Mutating an antibody Fv against a nuclear transport factor 2 family protein

The target is a nuclear transport factor 2 family protein from Actinomycetota: MGPIASERDPRITVDAMLQAVNEHQLEKLAASFDADYVNETPSHPERSFRGNAQVKKNWAQIFASIPDVTARVVSSVVDGERAWVELEMSGSKIDGASFLMRGVVIFAVGEDVIRSARFYLEPVEETSGDVDAAVNRVIRSSDRDT

The starting Fv, with heavy (HC) and light (LC) chains each numbered sequentially: VH: DVQLQESGPSLVKPSQTLSLTCSVTGDSVSNGLWSWIRKFPGNRLEYMGFVNYAGKAYYNPSLKSRISITRDTSKNQYYLDLNSVTTEDTATYYCANGLGSYWGQGTLVTVSA VL: DIVLTQSPATLSVTPGNSVSLSCRASQSVIWKLHWYQQKSHESPRLLIKYADELHSGIPSRFSGSGSGTDFTLSINSVETEDFGMYFCQQLPKLSRTFGGGTKLEIK

A model of the two together, with the target as the first chain:
Amino acid sequence: MGPIASERDPRITVDAMLQAVNEHQLEKLAASFDADYVNETPSHPERSFRGNAQVKKNWAQIFASIPDVTARVVSSVVDGERAWVELEMSGSKIDGASFLMRGVVIFAVGEDVIRSARFYLEPVEETSGDVDAAVNRVIRSSDRDT
Amino acid sequence: DVQLQESGPSLVKPSQTLSLTCSVTGDSVSNGLWSWIRKFPGNRLEYMGFVNYAGKAYYNPSLKSRISITRDTSKNQYYLDLNSVTTEDTATYYCANGLGSYWGQGTLVTVSA
Amino acid sequence: DIVLTQSPATLSVTPGNSVSLSCRASQSVIWKLHWYQQKSHESPRLLIKYADELHSGIPSRFSGSGSGTDFTLSINSVETEDFGMYFCQQLPKLSRTFGGGTKLEIK
């Protein structure tokens, strides 16, 4: 009998899923997620969803639109059954536009499947101004506030 | 244990279409990316293109007007068609998965009159 | 299109010594660069994927580094089985260009 699930490094499951992403193996990718998978996007709550059927739908569209998309782990740490993974995702859209996202995803793994994740991935804004401009945007009042 | 094997003619006349088959075992061509690469005399490698899980193909722009990559999921095969060949298309042709972790053994195709 | 320039064209080394092979891109490829080995009469063998990730089953004496335009393949303590051709490949453009190769040979 192999190691019990609670002793297994959750990054093994996450790395296998990311390999399926990078090889565009849609069925293997979707199967890395539990049938009752919970996906949270805390900065964009309306984007949250359940189930690996939606994972498959999402990635079918991503692979069709960004035929060279790949993901790379920048760093990761393990906390119990969770893997905190800093990711970079990149590719070229069919229209030639760059696709680049960076951030952290927190995967919860059990029984060799991803049961839930919290996504903190954001598009990279390479021309959005410097830190002073960014702070100014955060602290300014807007018309929506009035 | 994924294996890829190229098959097709070893000799093609100029102006004809070069057609090759890659047979895949141990994985499905309906998953992932499936590529063609060729190696010219003098050790120069050229990436030709790939077909994805949905059957859509993407090509090296240098070949775009002459190349077609297709697949047959029921036979677990994918194909290269290169139109209007010249002697400059003489090369060893490889099939490989998209990552490049599995390659066929290669097949030499000579283009000559 | 992206040109990959590999240097040196030929590198002679005594087994047991360490070497570094260079691949320089004409435009940034960020981290999307692979390294392959090809010995005589064999198909290419993937060594390093995505600039610095060792492919499964490749000996740990191989390593990759770099980002953007400058990339290095390092081989610690070269073994006799390591002699052959080495190629880099860029992924961001659909040409997916290979470098011209470096021949690693016994000194």
């Amino acid at each position: 009998m192999g190691p019990i699930a609670s002793e297994r490094d959750p990054r093994i499951t996450v790395d296998a899923m990311l390999q399926a992403v990078n090889e565009h193996q849609l069925e293997k990718l979707a199967a890395s997620f539990d049938a009752d998978y919970v996906n949270e996007t805390p900065s964009h709550p309306e984007r949250s969803f359940r189930g690996n059927a939606q994972v498959k739908k999402n990635w079918a569209q991503i692979f069709a639109s960004i035929p060279d998309v790949t993901a790379r782990v920048v760093s990761s740490v393990v906390d119990g059954e969770r893997a905190w993974v800093e990711l970079e995702m990149s590719g070229s859209k069919i229209d030639g536009a760059s696709f680049l996202m960076r951030g952290v995803v927190i995967f919860a793994v059990g029984e060799d499947v991803i049961r839930s994740a919290r996504f903190y991935l954001e598009p990279v804004e390479e021309t959005s101004g410097d830190v002073d401009a960014a702070v100014n945007r955060v602290i300014r009042s807007s018309d929506r506030d009035t | 244990d994924v294996q890829l094997q190229e098959s097709g003619p070893s000799l093609v006349k100029p102006s004809q279409t070069l057609s090759l088959t890659c047979s895949v075992t141990g994985d499905s061509v309906s998953n992932g990316l499936w590529s063609w690469i060729r190696k010219f005399p003098g050790n120069r490698l050229e990436y030709m293109g790939f077909v994805n899980y949905a059957g859509k193909a993407y090509y090296n722009p240098s070949l775009k007007s002459r190349i077609s990559i297709t697949r047959d999921t029921s036979k677990n095969q994918y194909y290269l068609d290169l139109n209007s060949v010249t002697t400059e298309d003489t090369a060893t042709y490889y099939c490989a998965n998209g990552l490049g972790s599995y390659w066929g053994q290669g097949t030499l195709v000579t283009v000559s009159a | 299109d992206i040109v990959l320039t590999q240097s040196p064209a030929t590198l002679s080394v005594t087994p047991g010594n360490s070497v570094s092979l260079s691949c320089r891109a004409s435009q940034s490829v960020i981290w999307k660069l692979h390294w392959y080995q090809q010995k005589s009469h064999e198909s290419p063998r993937l060594l390093i994927k995505y600039a610095d990730e060792l492919h499964s089953g490749i000996p740990s004496r191989f390593s990759g580094s770099g980002s953007g335009t400058d990339f290095t393949l390092s081989i610690n303590s070269v073994e006799t089985e390591d002699f052959g051709m080495y190629f880099c490949q860029q992924l961001p453009k659909l040409s997916r260009t290979f470098g011209g190769g470096t021949k690693l040979e016994i000194k």

All structures and binding effects here are computed predictions, with nothing measured experimentally.

What happens on changing HC Leu33 to Gln in CDR-H1 and HC Leu99 to Val in CDR-H3?

Result: Predicted binding is about the same, so the starting design remains the parent sequence. Gln33 rests against target His24 as leucine does, and its amide adds hydrogen bonds to His24 and the backbone of target Pro67. The shorter Val99 loses leucine's contact with target Glu23, so gain and loss may cancel.

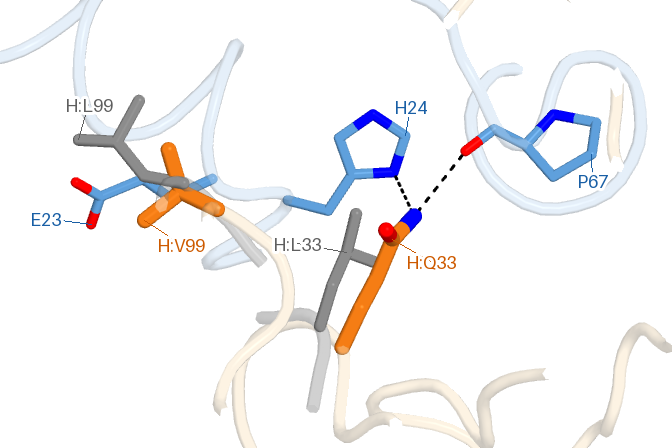
HC Leu33 to Gln and Leu99 to Val near target Glu23, His24 and Pro67, with old side chains gray, new ones orange and target residues blue. These views use one predicted model apiece and draw its polar contacts as dashes; the text follows the consensus of the predictions, so the two can differ.

How does a candidate fare with HC Leu33 to Asp and, in CDR-H2, HC Tyr58 to Ala?

Result: It is expected to be a much weaker binder. In the parent sequence, Leu33 lies against target His24 and Tyr58 against target Pro67. The candidate cannot be placed reliably, but removing a ring from the proline and putting a charge at a packed position are both plausible costs.

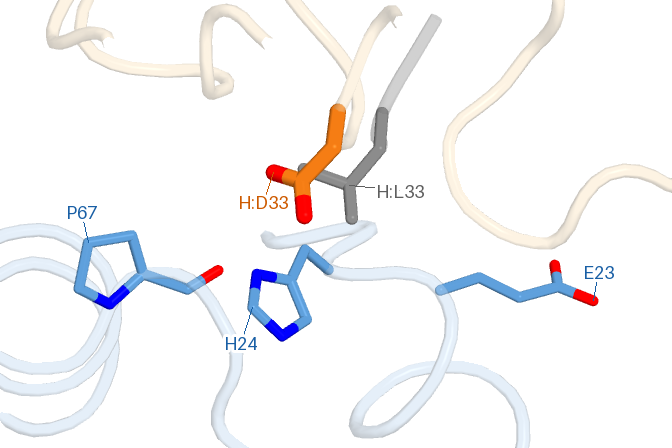
HC Leu33 to Asp, with target Glu23, His24 and Pro67.

What about HC Asp27 to Glu and Gly32 to Tyr in CDR-H1, with LC Tyr50 to Val in CDR-L2?

Result: A far weaker binder is predicted. In the parent sequence, Asp27 hydrogen-bonds to target Gln25 and pairs with target Lys28, Gly32 bonds backbone to backbone with target His24, and Tyr50 covers target Asn22 and Thr70. The new contacts are uncertain. A ring may crowd the close backbone approach, while valine may fall short of tyrosine's reach.

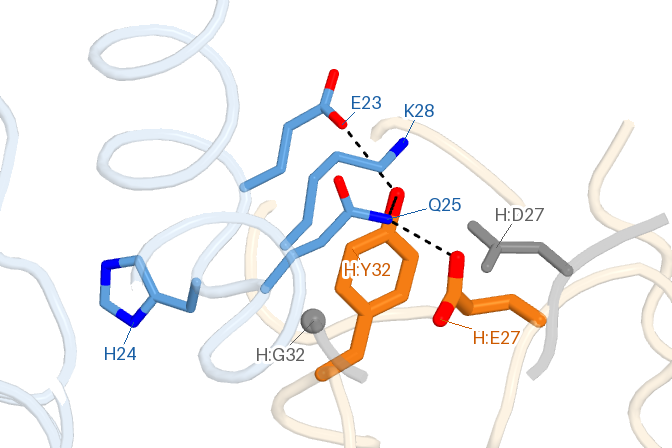
HC Gly32 to Tyr and Asp27 to Glu, with target Glu23, His24, Gln25 and Lys28.

What follows from HC Leu33 to Ser, Phe50 to Trp and Leu99 to Arg, one in each HC loop?

Result: This candidate is expected to bind much more weakly, and its position on the target is unresolved. The original hydrophobic side chains touch target His24, Pro67 and Glu23, respectively. Arginine could in principle pair with the glutamate, but any such benefit appears outweighed, perhaps by disrupted packing.

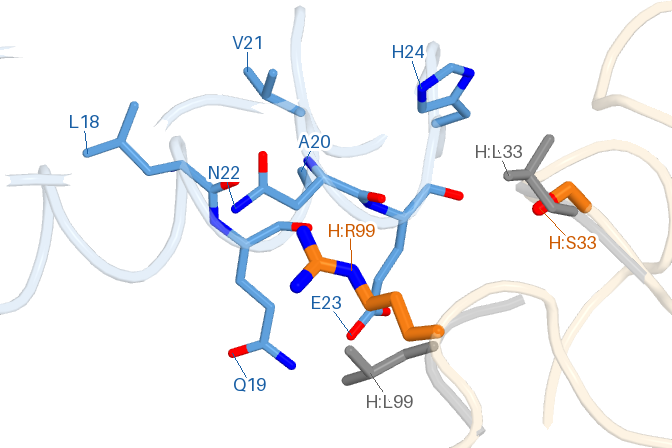
HC Leu99 to Arg and Leu33 to Ser, overlaid on the parent's pose near target Asn22, Glu23 and His24.

How do HC Leu33 to Val, HC Tyr53 to Trp in CDR-H2 and LC Arg96 to Tyr in CDR-L3 work together?

Result: They are expected to give a weaker binder. Tyr53 of the parent sequence sits against target Leu26 and Phe63 and hydrogen-bonds to the backbone of target Ala60, while Arg96 only grazes target Asp68. Bulkier tryptophan may fit that patch poorly, though there is no dependable structure to check.

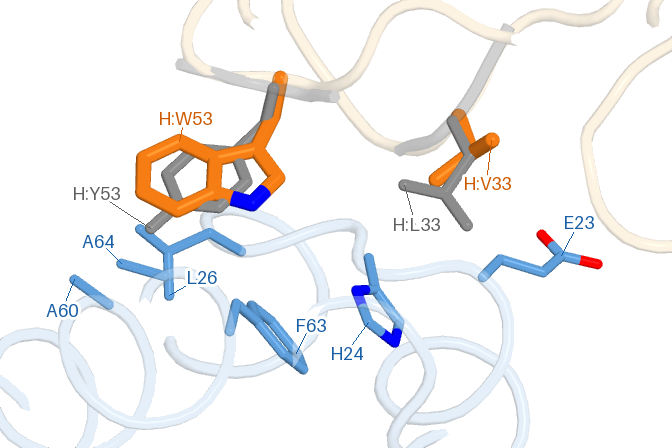
HC Tyr53 to Trp and Leu33 to Val, with target His24, Leu26, Ala60 and Phe63.

What is the effect of HC Gly32 to Leu with LC Tyr50 to Asn?

Result: Predicted binding falls sharply, and no clear binding arrangement emerges. Leucine may obstruct the backbone bond that Gly32 makes with target His24, and asparagine lacks the broad ring that Tyr50 lays over target Asn22 and Thr70. Either mutation could be responsible.

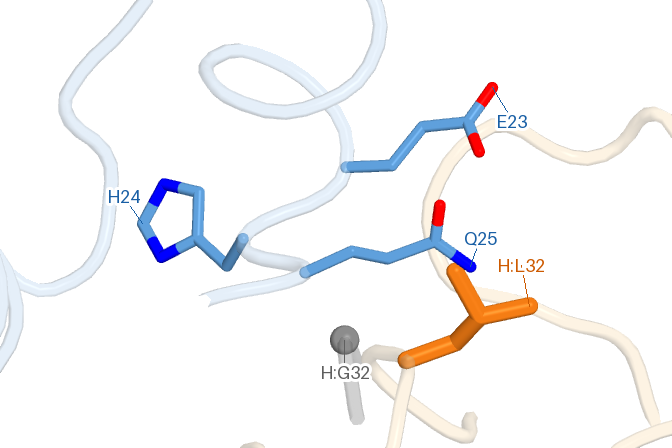
HC Gly32 to Leu, overlaid on the parent's pose beside target Glu23, His24 and Gln25.

Where do HC Tyr58 to Asn, HC Leu99 to Phe and, in CDR-L2, LC Asp52 to Val lead?

Result: The candidate is expected to be a much weaker binder. The replaced residues meet target Pro67, Glu23 and, faintly, Arg72, respectively, but their successors cannot be located with confidence. As with alanine at HC position 58, loss of the ring against proline is one possible cause.

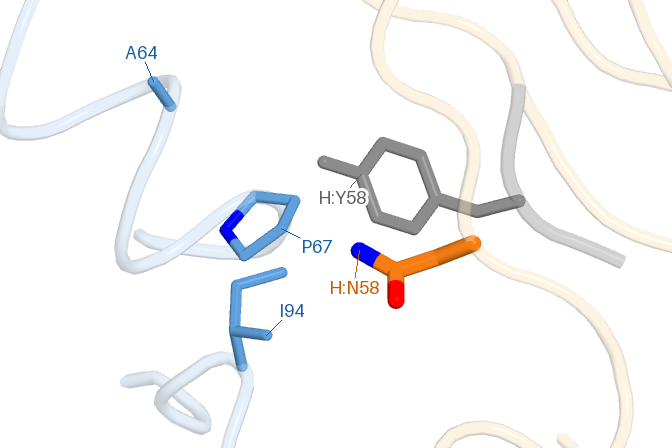
HC Tyr58 to Asn, with target Ala64, Pro67 and Ile94.

What if HC Gly32 to Ser is paired with HC Tyr58 to Lys?

Result: A weaker binder is expected, with an uncertain placement. Serine adds a small side chain where the backbone meets target His24, and lysine puts a flexible, charged chain in place of the ring on target Pro67. Their effects cannot be separated.

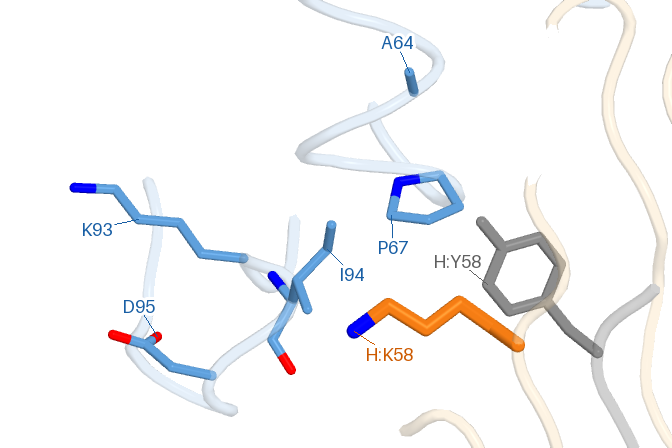
HC Tyr58 to Lys, with target Pro67, Lys93, Ile94 and Asp95.

What comes of LC Leu91 to Ser and Pro92 to Gly in CDR-L3?

Result: This candidate is expected to be a stronger binder and becomes the parent sequence. Before and after, position 91 has no lasting target contact and position 92 only brushes target Asp68 and Ser92. Nearby, however, LC Leu94 now settles onto target Pro67 and Asp68, while HC Leu99 loses touch with target Glu23. Smaller, more flexible residues may let the loop reposition Leu94.

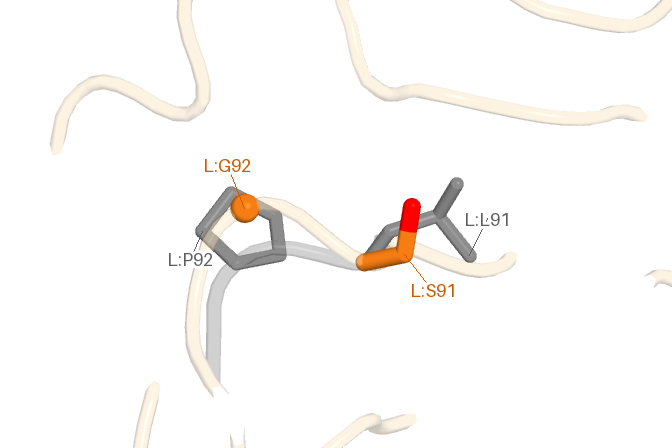
LC Pro92 to Gly and Leu91 to Ser, with no target residue near enough to draw.

How does this parent respond to HC Asp27 to Asn and LC Leu94 to Gly?

Result: The prediction is a far weaker binder, without a trustworthy pose. Glycine removes the side chain lying on target Pro67 and Asp68, which seems the likelier cost. Asparagine could still hydrogen-bond to target Gln25 as Asp27 does, although the lost charge may matter too.

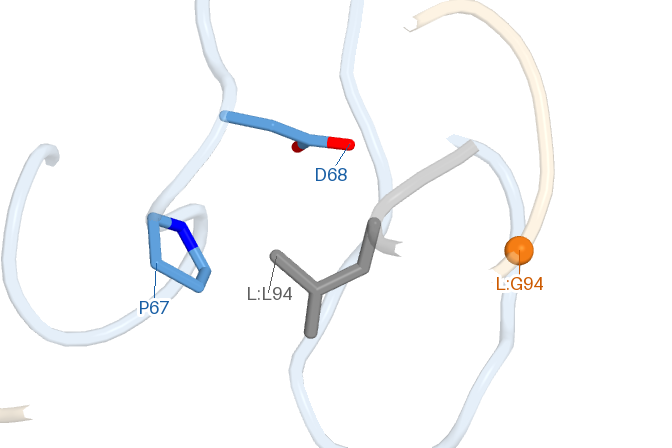
LC Leu94 to Gly, overlaid on the parent's pose beside target Pro67 and Asp68.

What do HC Ala57 to Gly and Tyr58 to Phe in CDR-H2 do alongside HC Leu99 to Val?

Result: Together they are expected to make a stronger binder, and all are carried forward. Phe58 keeps the contact with target Pro67, suggesting that the ring matters more than the hydroxyl. Val99 reaches target Glu23, which Leu99 no longer does, and HC Asn31 gains a hydrogen bond to the backbone of target Leu26. Position 57 makes no stable contact either way, and no single mutation can take the credit.

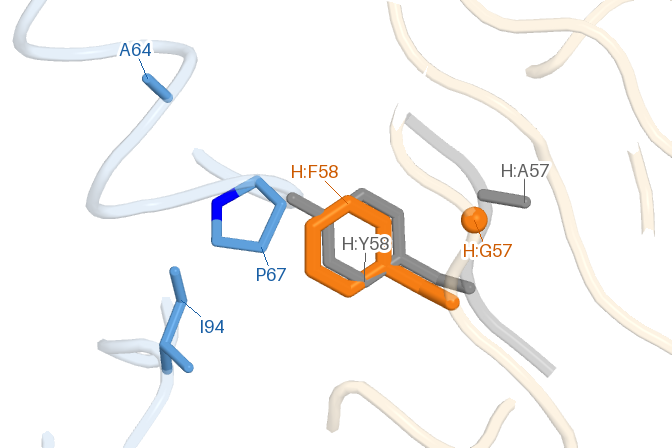
HC Tyr58 to Phe and Ala57 to Gly, with target Ala64, Pro67 and Ile94.

How about HC Leu33 to Gln, HC Asn52 to Ser in CDR-H2 and LC His55 to Glu in CDR-L2?

Result: A stronger binder is predicted, and it becomes the parent sequence. Gln33 stays against target His24, position 52 shifts its glancing contact from target Phe63 and Ala64 to Pro67, and LC position 55 still has no steady partner. HC Ala54 now meets target Ala64, perhaps because serine leaves more room. Yet HC Asn31 loses contact with target Glu27, and HC Tyr53 loses its hydrogen bond to target Ala60, so the contacts do not clearly explain the gain.

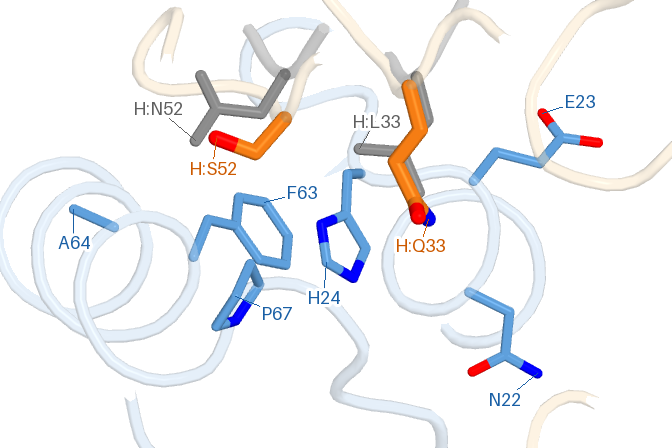
HC Leu33 to Gln and Asn52 to Ser, with target His24, Phe63, Ala64 and Pro67.

What happens with HC Ser30 to Thr and Gly32 to Asp in CDR-H1, plus HC Ser101 to Asp in CDR-H3?

Result: The candidate is expected to be a much weaker binder. Position 30 stays out of steady contact. Asp32 keeps the backbone bond to target His24, adds one to target Glu23 and presses against that residue. Asp101, replacing an unengaged serine, also brings negative charge near Glu23. LC Lys32 gains a bond to the backbone of target Asp68, but HC Asn31 loses its bond to target Leu26 and HC Val99 leaves Glu23. Charge repulsion plausibly outweighs the added hydrogen bonds.

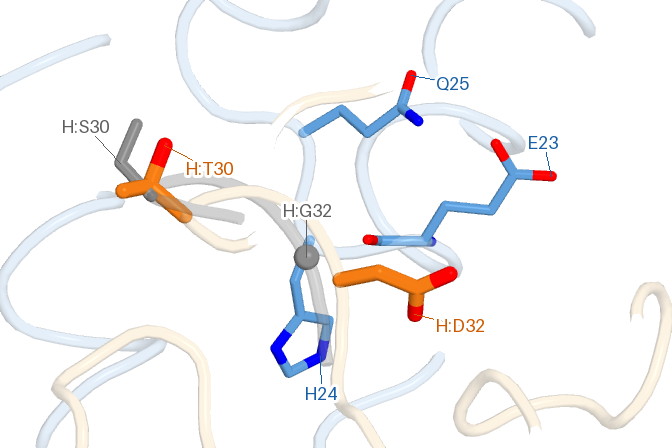
HC Gly32 to Asp and Ser30 to Thr, with target Glu23, His24 and Gln25.

How does a candidate with HC Gln33 to Leu, HC Tyr53 to Phe and LC Leu94 to Asn compare?

Result: It is expected to be a weaker binder, so the parent sequence stands. Position 33 still touches target His24, and Phe53 keeps tyrosine's contacts with target Leu26, Ala60 and Phe63. Asn94 retains target Asp68 but gives up leucine's contacts with target Pro67 and Ser92, the most visible explanation, though not an isolated one.

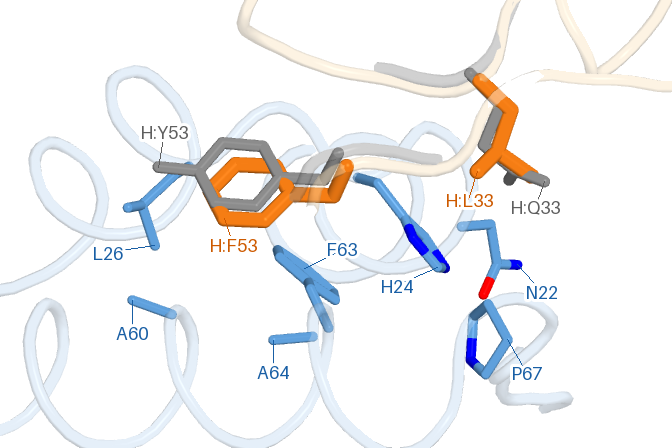
HC Tyr53 to Phe and Gln33 to Leu, with target His24, Leu26, Ala60 and Phe63.

The best design overall is expected to be a much stronger binder than the start, and its interface is confidently modelled. It carries HC Leu33 to Gln, Asn52 to Ser, Ala57 to Gly, Tyr58 to Phe and Leu99 to Val, with LC His55 to Glu, Leu91 to Ser and Pro92 to Gly.

Its sequence is: VH: DVQLQESGPSLVKPSQTLSLTCSVTGDSVSNGQWSWIRKFPGNRLEYMGFVSYAGKGFYNPSLKSRISITRDTSKNQYYLDLNSVTTEDTATYYCANGVGSYWGQGTLVTVSA VL: DIVLTQSPATLSVTPGNSVSLSCRASQSVIWKLHWYQQKSHESPRLLIKYADELESGIPSRFSGSGSGTDFTLSINSVETEDFGMYFCQQSGKLSRTFGGGTKLEIK

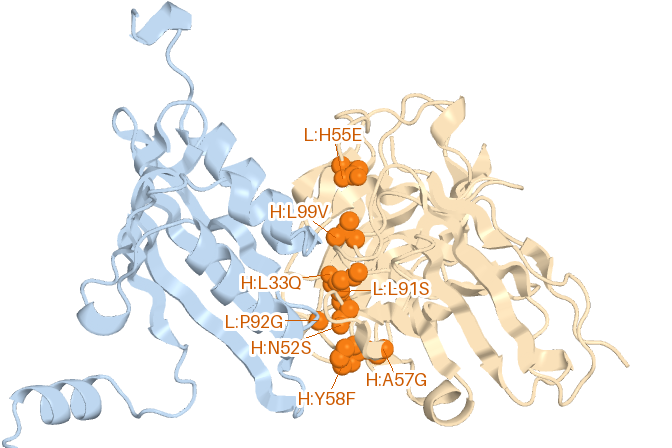
The whole final complex, with the target pale blue, the binder pale orange and side chains that differ from the start as orange spheres.

What does this target want from a binder?

The predictions favor hydrophobic cover for target Pro67, from an aromatic ring at HC 58 and leucine at LC 94, with small residues at LC 91 and 92. Nearby, HC Tyr53 lies on target Leu26, Ala60 and Phe63, and HC Ala54 on target Ala64. Along target Glu23 to Leu26, the favored design forms hydrogen bonds through HC Asp27, Asn31 and the Gly32 backbone, and packs with uncharged HC Gln33 and Val99.

On the target's strands, LC Tyr50 covers Thr70 and LC Asp52 forms a salt bridge with Arg72. LC Trp31 spans target Thr70 to Arg72 and bonds to Glu88, while LC Lys32 bonds to target Thr70 and Ser90, though alternatives to these two are untested.

The predictions disfavor candidates that replace HC Gly32, remove the ring at HC 58 or LC 50, give up LC Leu94 or bring negative charge near target Glu23. Each of those changes comes with other mutations, so its individual cost remains an inference.